User: The target is the helicase ATP-binding domain of Escherichia coli ATP-dependent RNA helicase DbpA.

Target sequence: LPAILAGKDVRVQAKTGSGKTAAFGLGLLQQIDASLFQTQALVLCPTRELADQVAGELRRLARFLPNTKILTLCGGQPFGMQRDSLQHAPHIIVATPGRLLDHLQKGTVSLDALNTLVMDEADRMLDMGFSDAIDDVIRFAPASRQTLLFSATWPEAIAAISGRVQRDPLAI

Starting minibinder: PETPAQEYARHFDLIMAFARSGLVSPRAERKFYQMAERAVEIMEENLAEDAANGNGNGSADAALYRRYKRLYRRYRAQ

Modelled complex:
């Protein structure tokens, strides 16, 4: 839907594996300035497996654009290896909340140039106990960002997060 | 499961839907048309490589690529 392209915050009720990665991927890629070597887009995922799937599809989309660097930051890889990869800031980070927060707190990642935040499978991230980490990650991001929230279910807890992190979101 | 050609086609359809939506800035519109043109170029490279290496798994994919290349040309002519 074109609301993503208009820069509006969007909340989407969509099942796991619904193929929505290309839609939000085009939304965030349209706002990436490849000549700016700062992180401009962040996708939060509940698991390494989903993060890898999302990053793979984003890389295939990015083949249609100038050099756009995409890095995954998830648990299960040594922090030092990730720190070394971050010496040159990627344009896009796809991450699980806990490991990303660790990098933010240690200063190896900056979100100062972030224009787009995507939360994919938000209900699953809450079920896994990531609510506090998400709130903490949000504190490092500019308020002026576009925030896209994808969730299969919409319990009160998800509505509460939407209210805290989004501005007048369009429901789809 | 989706083949690489089917994924490219799905991505192409979304790129063109966004570009033709009338709801994006002129800069974003130009960026999406540039992406579509690059996608067509990659399809052409894949077709040429498949022809050079043989034709076992390229015929259905090649037909799909040619269809989408033609569709892109029609979109640009409008």
């Amino acid at each position: 839907l074109p609301a993503i392209l208009a820069g509006k915050d969007v909340r989407v009720q969509a099942k796991t594996g619904s193929g929505k990665t290309a839609a939000f991927g085009l939304g965030l890629l349209q706002q990436i300035d490849a000549s700016l070597f700062q992180t401009q887009a962040l996708v939060l995922c509940p698991t390494r497996e989903l993060a890898d799937q999302v990053a793979g599809e984003l890389r295939r989309l990015a083949r249609f654009l100038p050099n756009t660097k995409i890095l995954t930051l998830c648990g299960g890889q040594p922090f030092g290896m990730q720190r070394d990869s971050l010496q040159h800031a990627p344009h896009i980070i796809v991450a699980t909340p806990g490991r990303l927060l660790d990098h933010l707190q240690k200063g190896t990642v900056s979100l100062d140039a972030l224009n787009t935040l995507v939360m994919d499978e938000a209900d699953r991230m809450l079920d896994m106990g990531f609510s506090d980490a998400i709130d903490d990650v949000i504190r490092f991001a500019p308020a002026s960002r576009q925030t896209l929230l994808f969730s299969a279910t919409w319990p009160e807890a998800i509505a509460a997060i939407s209210g805290r992190v989004q501005r007048d979101p369009l429901a789809i | 499961p989706e083949t690489p050609a089917q994924e490219y086609a799905r991505h192409f359809d979304l790129i063109m839907a966004f570009a033709r939506s009338g709801l994006v800035s002129p800069r974003a519109e130009r960026k999406f048309y540039q992406m579509a043109e690059r996608a067509v170029e990659i399809m052409e490279e894949n077709l040429a490589e498949d022809a050079a290496n043989g034709n076992g798994n390229g015929s259905a994919d090649a037909a799909l690529y040619r269809r989408y290349k033609r569709l892109y040309r029609r979109y640009r002519a409008q």

All structures and outcomes here are computed predictions, not measurements.

Which direction does predicted affinity move with the binder swaps Glu7→Gln + Leu14→Phe + Lys31→Leu + Ile42→Phe?

Advisor: Sharply downward, so the starting design remains the baseline. The variant has no reliable placement on the target. Gln7 gives up the charge that pairs with target Arg60, and Leu31 cannot replace lysine's hydrogen bonds to the target backbone at Leu29 and Ile32. The phenylalanines add bulk near target Ala22 and Phe64. Any of these could contribute.

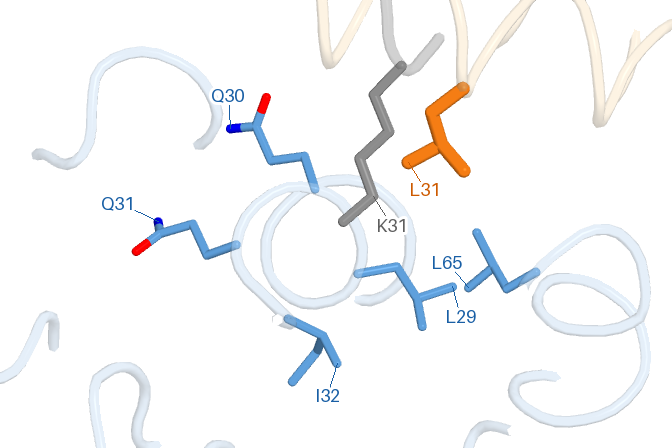
Lys31→Leu near target Leu29, Ile32 and Leu65, with the old side chain gray, the new one orange and target residues blue. Each close-up shows one of several predicted models, with close polar atoms joined by dashes; some don't hold up in repeat predictions, and the text doesn't count them.

User: Judge the Phe18→Asn + Phe32→Val variant: does predicted binding drop?

Advisor: Yes, it drops steeply, and the docking becomes uncertain. In the baseline, both phenylalanines cover target Leu5 and Leu26. Polar asparagine and small valine probably leave that greasy patch poorly covered.

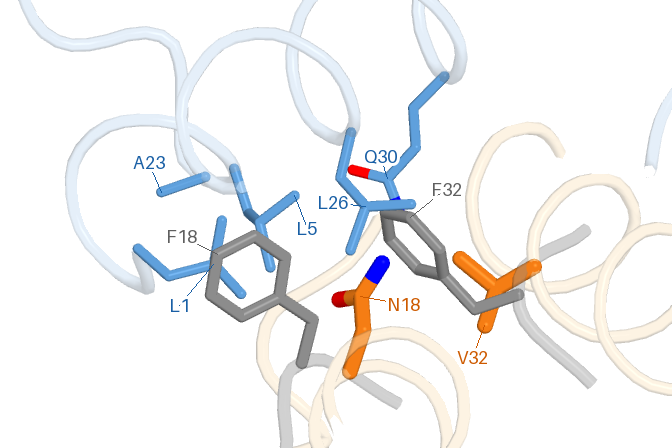
Phe18→Asn + Phe32→Val beside target Leu5, Leu26 and Gln30.

User: Is the Arg10→His + Phe18→Leu variant expected to bind worse?

Advisor: Yes, far worse, with no dependable bound arrangement. Arg10's salt bridge to target Glu57 is given up, and leucine, though hydrophobic, offers target Leu5 and Leu26 less surface than a ring. Either change could be responsible.

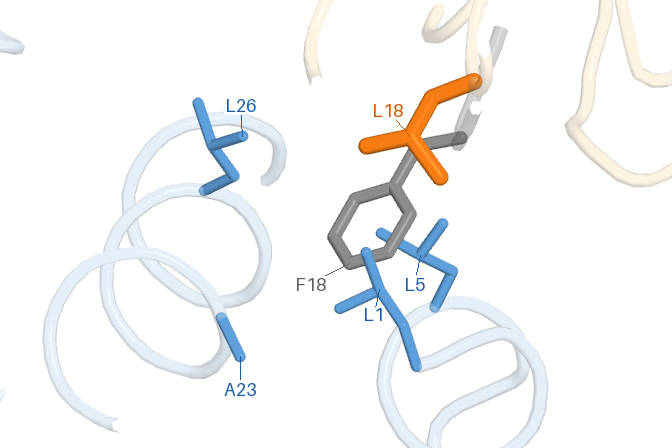
Phe18→Leu near target Leu5, Ala23 and Leu26.

User: Does His11→Tyr + Phe32→Tyr weaken the modelled interaction?

Advisor: No, the modelled interaction tightens, and this becomes the baseline. On the first helix, Tyr11 keeps histidine's hydrogen bond to target Glu57 and its contact with Leu61, while also reaching Ala22 and Phe64. On the second, Tyr32 stays against target Leu5, Leu26 and Gln30 and adds a hydrogen bond to the Leu26 backbone. Both rings seem to combine packing with a polar anchor. The gain comes despite losing binder Arg10's salt bridge.

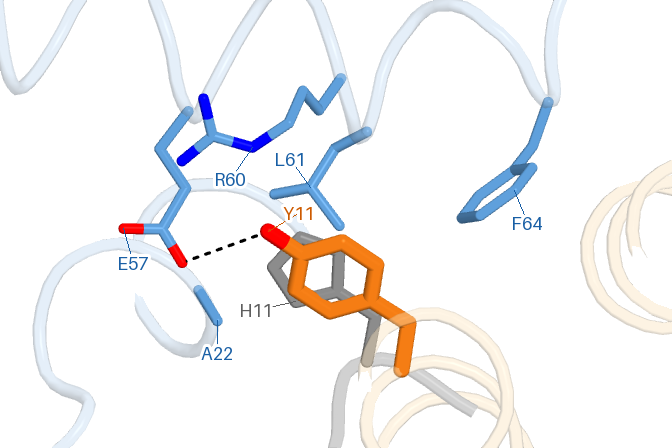
His11→Tyr among target Ala22, Glu57, Leu61 and Phe64.

User: Where does predicted affinity go with Arg10→His + Phe18→Ser + Ser21→Met + Lys31→Ile?

Advisor: A long way down. Ser18 only grazes the target leucines that phenylalanine covers. Ile31 keeps contact with target Gln30 but loses Leu65 and lysine's backbone hydrogen bonds, and His10 makes no lasting contact. Met21, in the binder's loop, gains target Leu1 and Pro2, apparently too little to compensate.

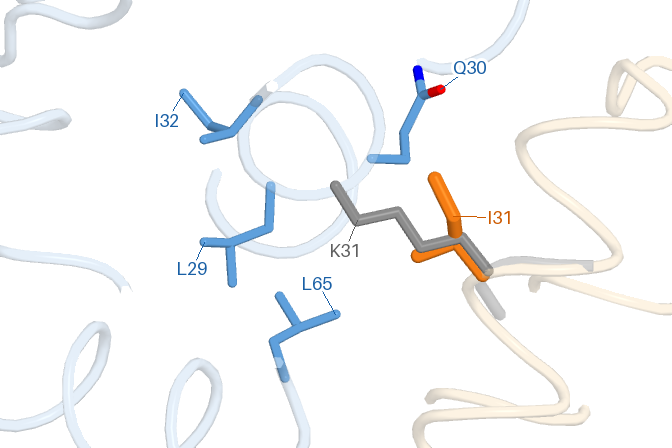
Lys31→Ile near target Leu29, Gln30, Ile32 and Leu65.

User: Take Tyr8→Arg + Lys31→His: does predicted binding drop?

Advisor: Yes, heavily, and the binder has no convincing placement. Tyr8 lies against target Phe64 and hydrogen-bonds to Arg63, so arginine there may bring like charges together. Histidine may also be too short to reach the target backbone as Lys31 does.

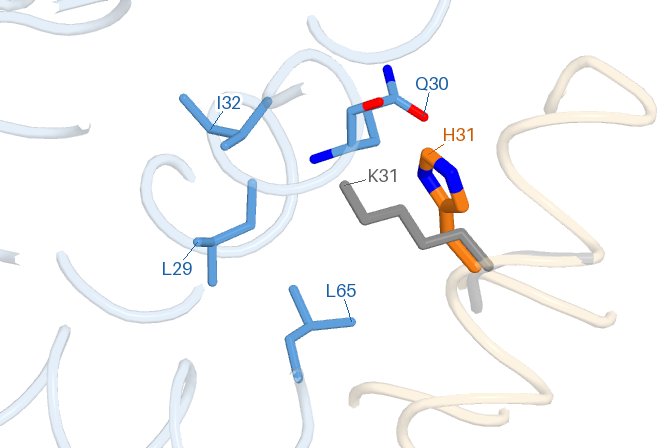
Lys31→His beside target Leu29, Gln30, Ile32 and Leu65.

User: Is Tyr8→Phe + Ala39→Ile predicted to bind worse?

Advisor: No, better, and both swaps enter the baseline. Phe8 loses the hydrogen bond to target Arg63 but stays against Phe64, which Ile39 also touches, as alanine did. A more hydrophobic surround may suit that target ring. Still, binder Tyr11, Ile15 and Phe18 each shed some contact, so the contacts don't fully explain the gain.

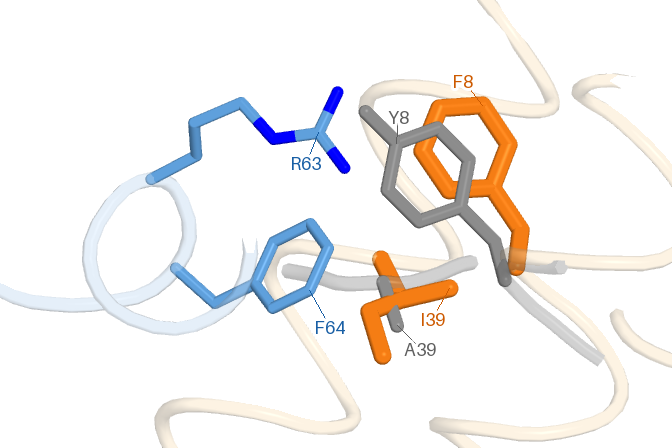
Tyr8→Phe + Ala39→Ile beside target Arg63 and Phe64.

User: Does Tyr11→Trp + Lys31→His + Met35→Ile + Arg38→Phe weaken the predicted interaction?

Advisor: Yes, it weakens it greatly, leaving the pose unresolved. Tryptophan lacks tyrosine's hydroxyl and may crowd the site by target Glu57 and Leu61. Branched isoleucine may fit poorly where Met35 meets target Leu26, Phe64 and Leu65. Lys31's hydrogen bonds and Arg38's contact with target Phe64 are also at stake, so the cause is unclear.

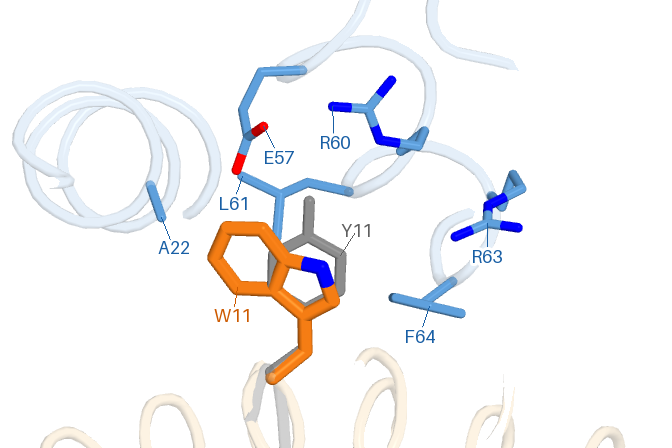
Tyr11→Trp, laid onto the earlier design's pose, near target Glu57, Arg60, Leu61 and Phe64.

User: Which way does Ile15→Glu + Met35→Tyr move predicted affinity?

Advisor: Far downward, with no trustworthy pose. Ile15 and Met35 both rest on target Leu26. Burying a charge against leucine is usually costly, and a rigid tyrosine may not fit where methionine bends.

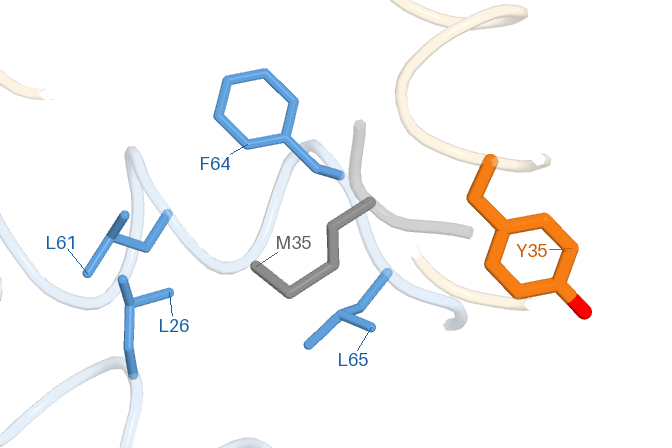
Met35→Tyr, laid onto the earlier design's pose, among target Leu26, Phe64 and Leu65.

User: Judge Met35→Leu + Ile39→Trp: does computed binding fall?

Advisor: Yes, it falls sharply, and no clear binding mode emerges. Both positions border target Phe64. Both new residues are hydrophobic, so shape is the likelier problem: leucine branches where methionine doesn't, and tryptophan is much larger than isoleucine.

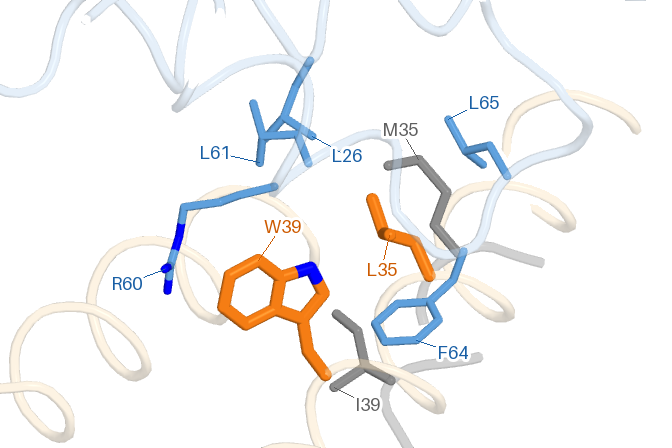
Met35→Leu + Ile39→Trp near target Leu26, Phe64 and Leu65.

User: Is the Met35→Phe + Arg38→Leu variant expected to bind worse?

Advisor: Yes, much worse, and its placement is uncertain. A ring may overfill methionine's space between target Leu26, Phe64 and Leu65, while leucine lacks the reach of Arg38, which lies along target Phe64. Met35 looks hard to replace, though it never changes alone.

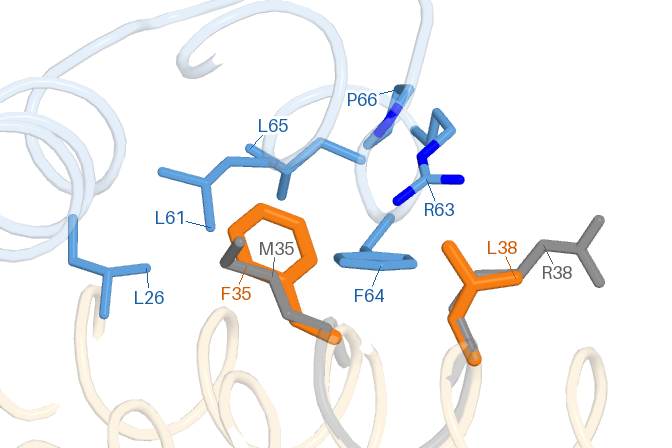
Met35→Phe + Arg38→Leu, laid onto the earlier design's pose, by target Leu26, Phe64 and Leu65.

User: Does Tyr11→His + Ile39→Ala weaken the modelled interaction?

Advisor: No, the modelled interaction is essentially unaffected, and the baseline keeps Tyr11 and Ile39. His11 retains the hydrogen bond to target Glu57 and the Leu61 contact but lets go of Arg60 and Phe64. Binder Glu7 and Ile15 pick those up, and Ala39 still touches target Phe64. Since both swaps restore starting residues, Tyr32 and Phe8 may account for more of the earlier gains than their partners.

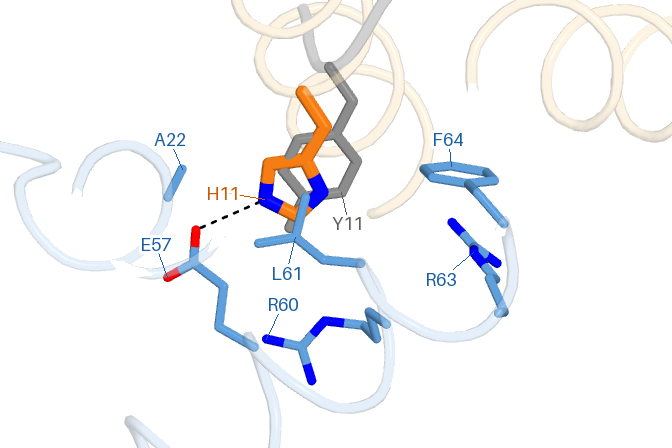
Tyr11→His near target Glu57, Arg60, Leu61 and Phe64.

User: Which direction does predicted affinity take with Ala17→Glu + Leu23→Asn + Lys31→Phe + Ile42→Met?

Advisor: Upward, and all four swaps join the baseline. Phe31 trades lysine's backbone hydrogen bonds for a ring against target Leu29, Gln30 and Leu65. Met42 keeps isoleucine's contact with target Phe64. Glu17 only brushes target Pro2, while Asn23, in the loop, gives up Pro2 and skims Leu5. The ring's packing is a plausible source of the gain, but no variant isolates it.

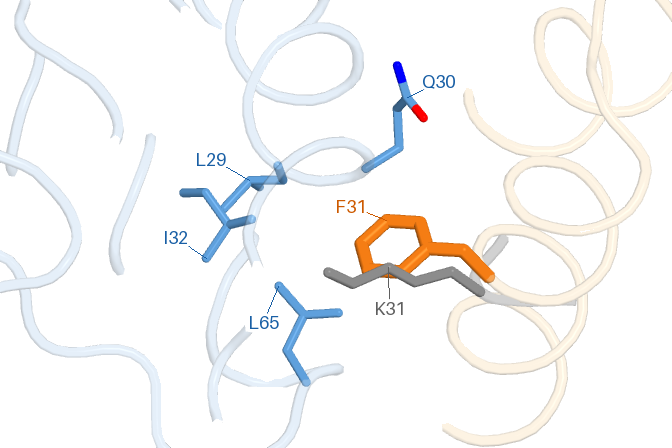
Lys31→Phe against target Leu29, Gln30 and Leu65.

User: Consider Phe18→Tyr + Phe31→Tyr: does predicted binding drop?

Advisor: Yes, it drops a lot. Tyr18 gains a hydrogen bond to the target's Leu1 backbone but loses Pro2. Tyr31 loses target Leu29, and binder Tyr11 sits less closely against target Glu57. The hydroxyls may shift the rings within their largely nonpolar sites, costing more than the new bond returns.

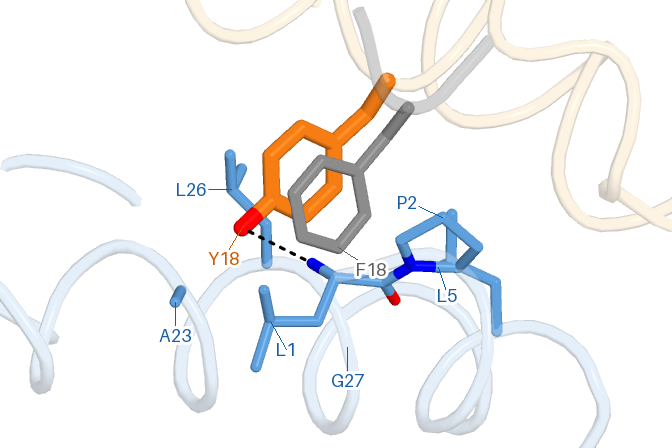
Phe18→Tyr near target Leu1, Pro2, Leu5 and Leu26.

User: Is Leu14→Thr + Phe31→Thr + Met35→Ala + Ile39→Gly predicted to bind worse?

Advisor: Yes, far worse, with no credible docking. Every swap shrinks a hydrophobic side chain: Leu14 on target Ala22 and Leu26, Phe31 on Leu29 and Leu65, and Met35 and Ile39 around Phe64. Much of the packing probably disappears, and glycine may also loosen the second helix.

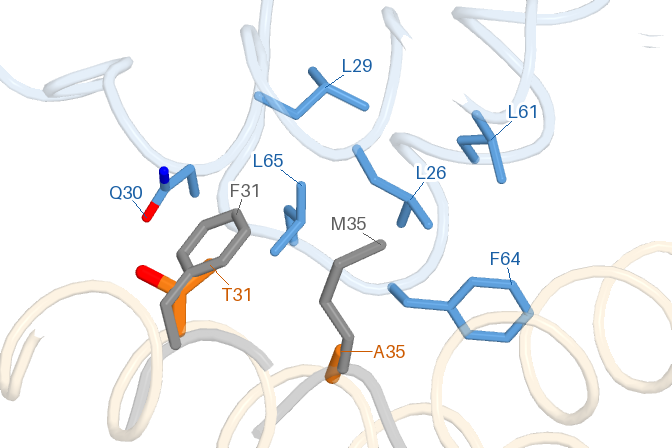
Met35→Ala + Phe31→Thr near target Leu26, Leu29, Phe64 and Leu65.

User: Which design comes out best overall?

Advisor: The one carrying Tyr8→Phe + His11→Tyr + Ala17→Glu + Leu23→Asn + Lys31→Phe + Phe32→Tyr + Ala39→Ile + Ile42→Met. It is predicted to bind far better than the start, with a confidently modelled interface.

Its sequence is: PETPAQEFARYFDLIMEFARSGNVSPRAERFYYQMAERIVEMMEENLAEDAANGNGNGSADAALYRRYKRLYRRYRAQ

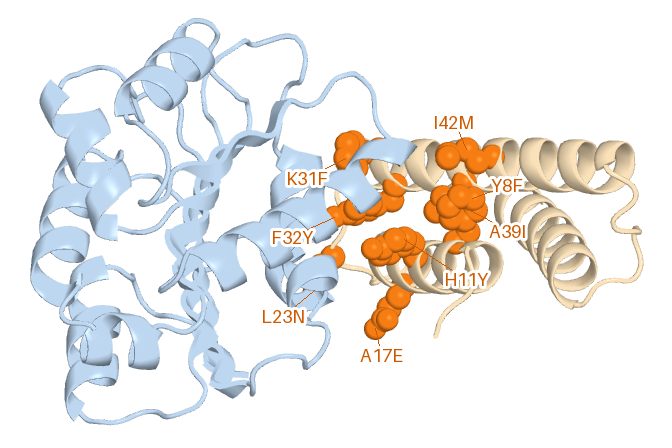
The whole final complex, with the target pale blue, the binder pale orange and side chains that differ from the start as orange spheres.

User: What does this target want from a binder?

Advisor: The predictions favor close hydrophobic cover of target Leu5, Leu26, Phe64 and Leu65. On the binder, that means phenylalanine at 18, aliphatic Leu14 and Ile15, and flexible methionine at 35, bridging target Leu26, Phe64 and Leu65. Phe31 extends the cover to target Leu29, while Tyr32 adds a hydrogen bond to the target's Leu26 backbone. Binder Phe8, Arg38, Ile39 and Met42 surround target Phe64.

At the polar edge, they favor a ring at binder position 11 that hydrogen-bonds to target Glu57, either tyrosine or histidine, and Glu7 paired with target Arg60 and Arg63. Alanine also appears acceptable at binder position 39.

They disfavor replacing binder Phe18 or Met35, introducing charge at 8 or 15, placing tryptophan at 11 or 39, and adding hydroxyls to the rings at 18 and 31 together. Because every design combines swaps, these preferences at individual positions remain inferences.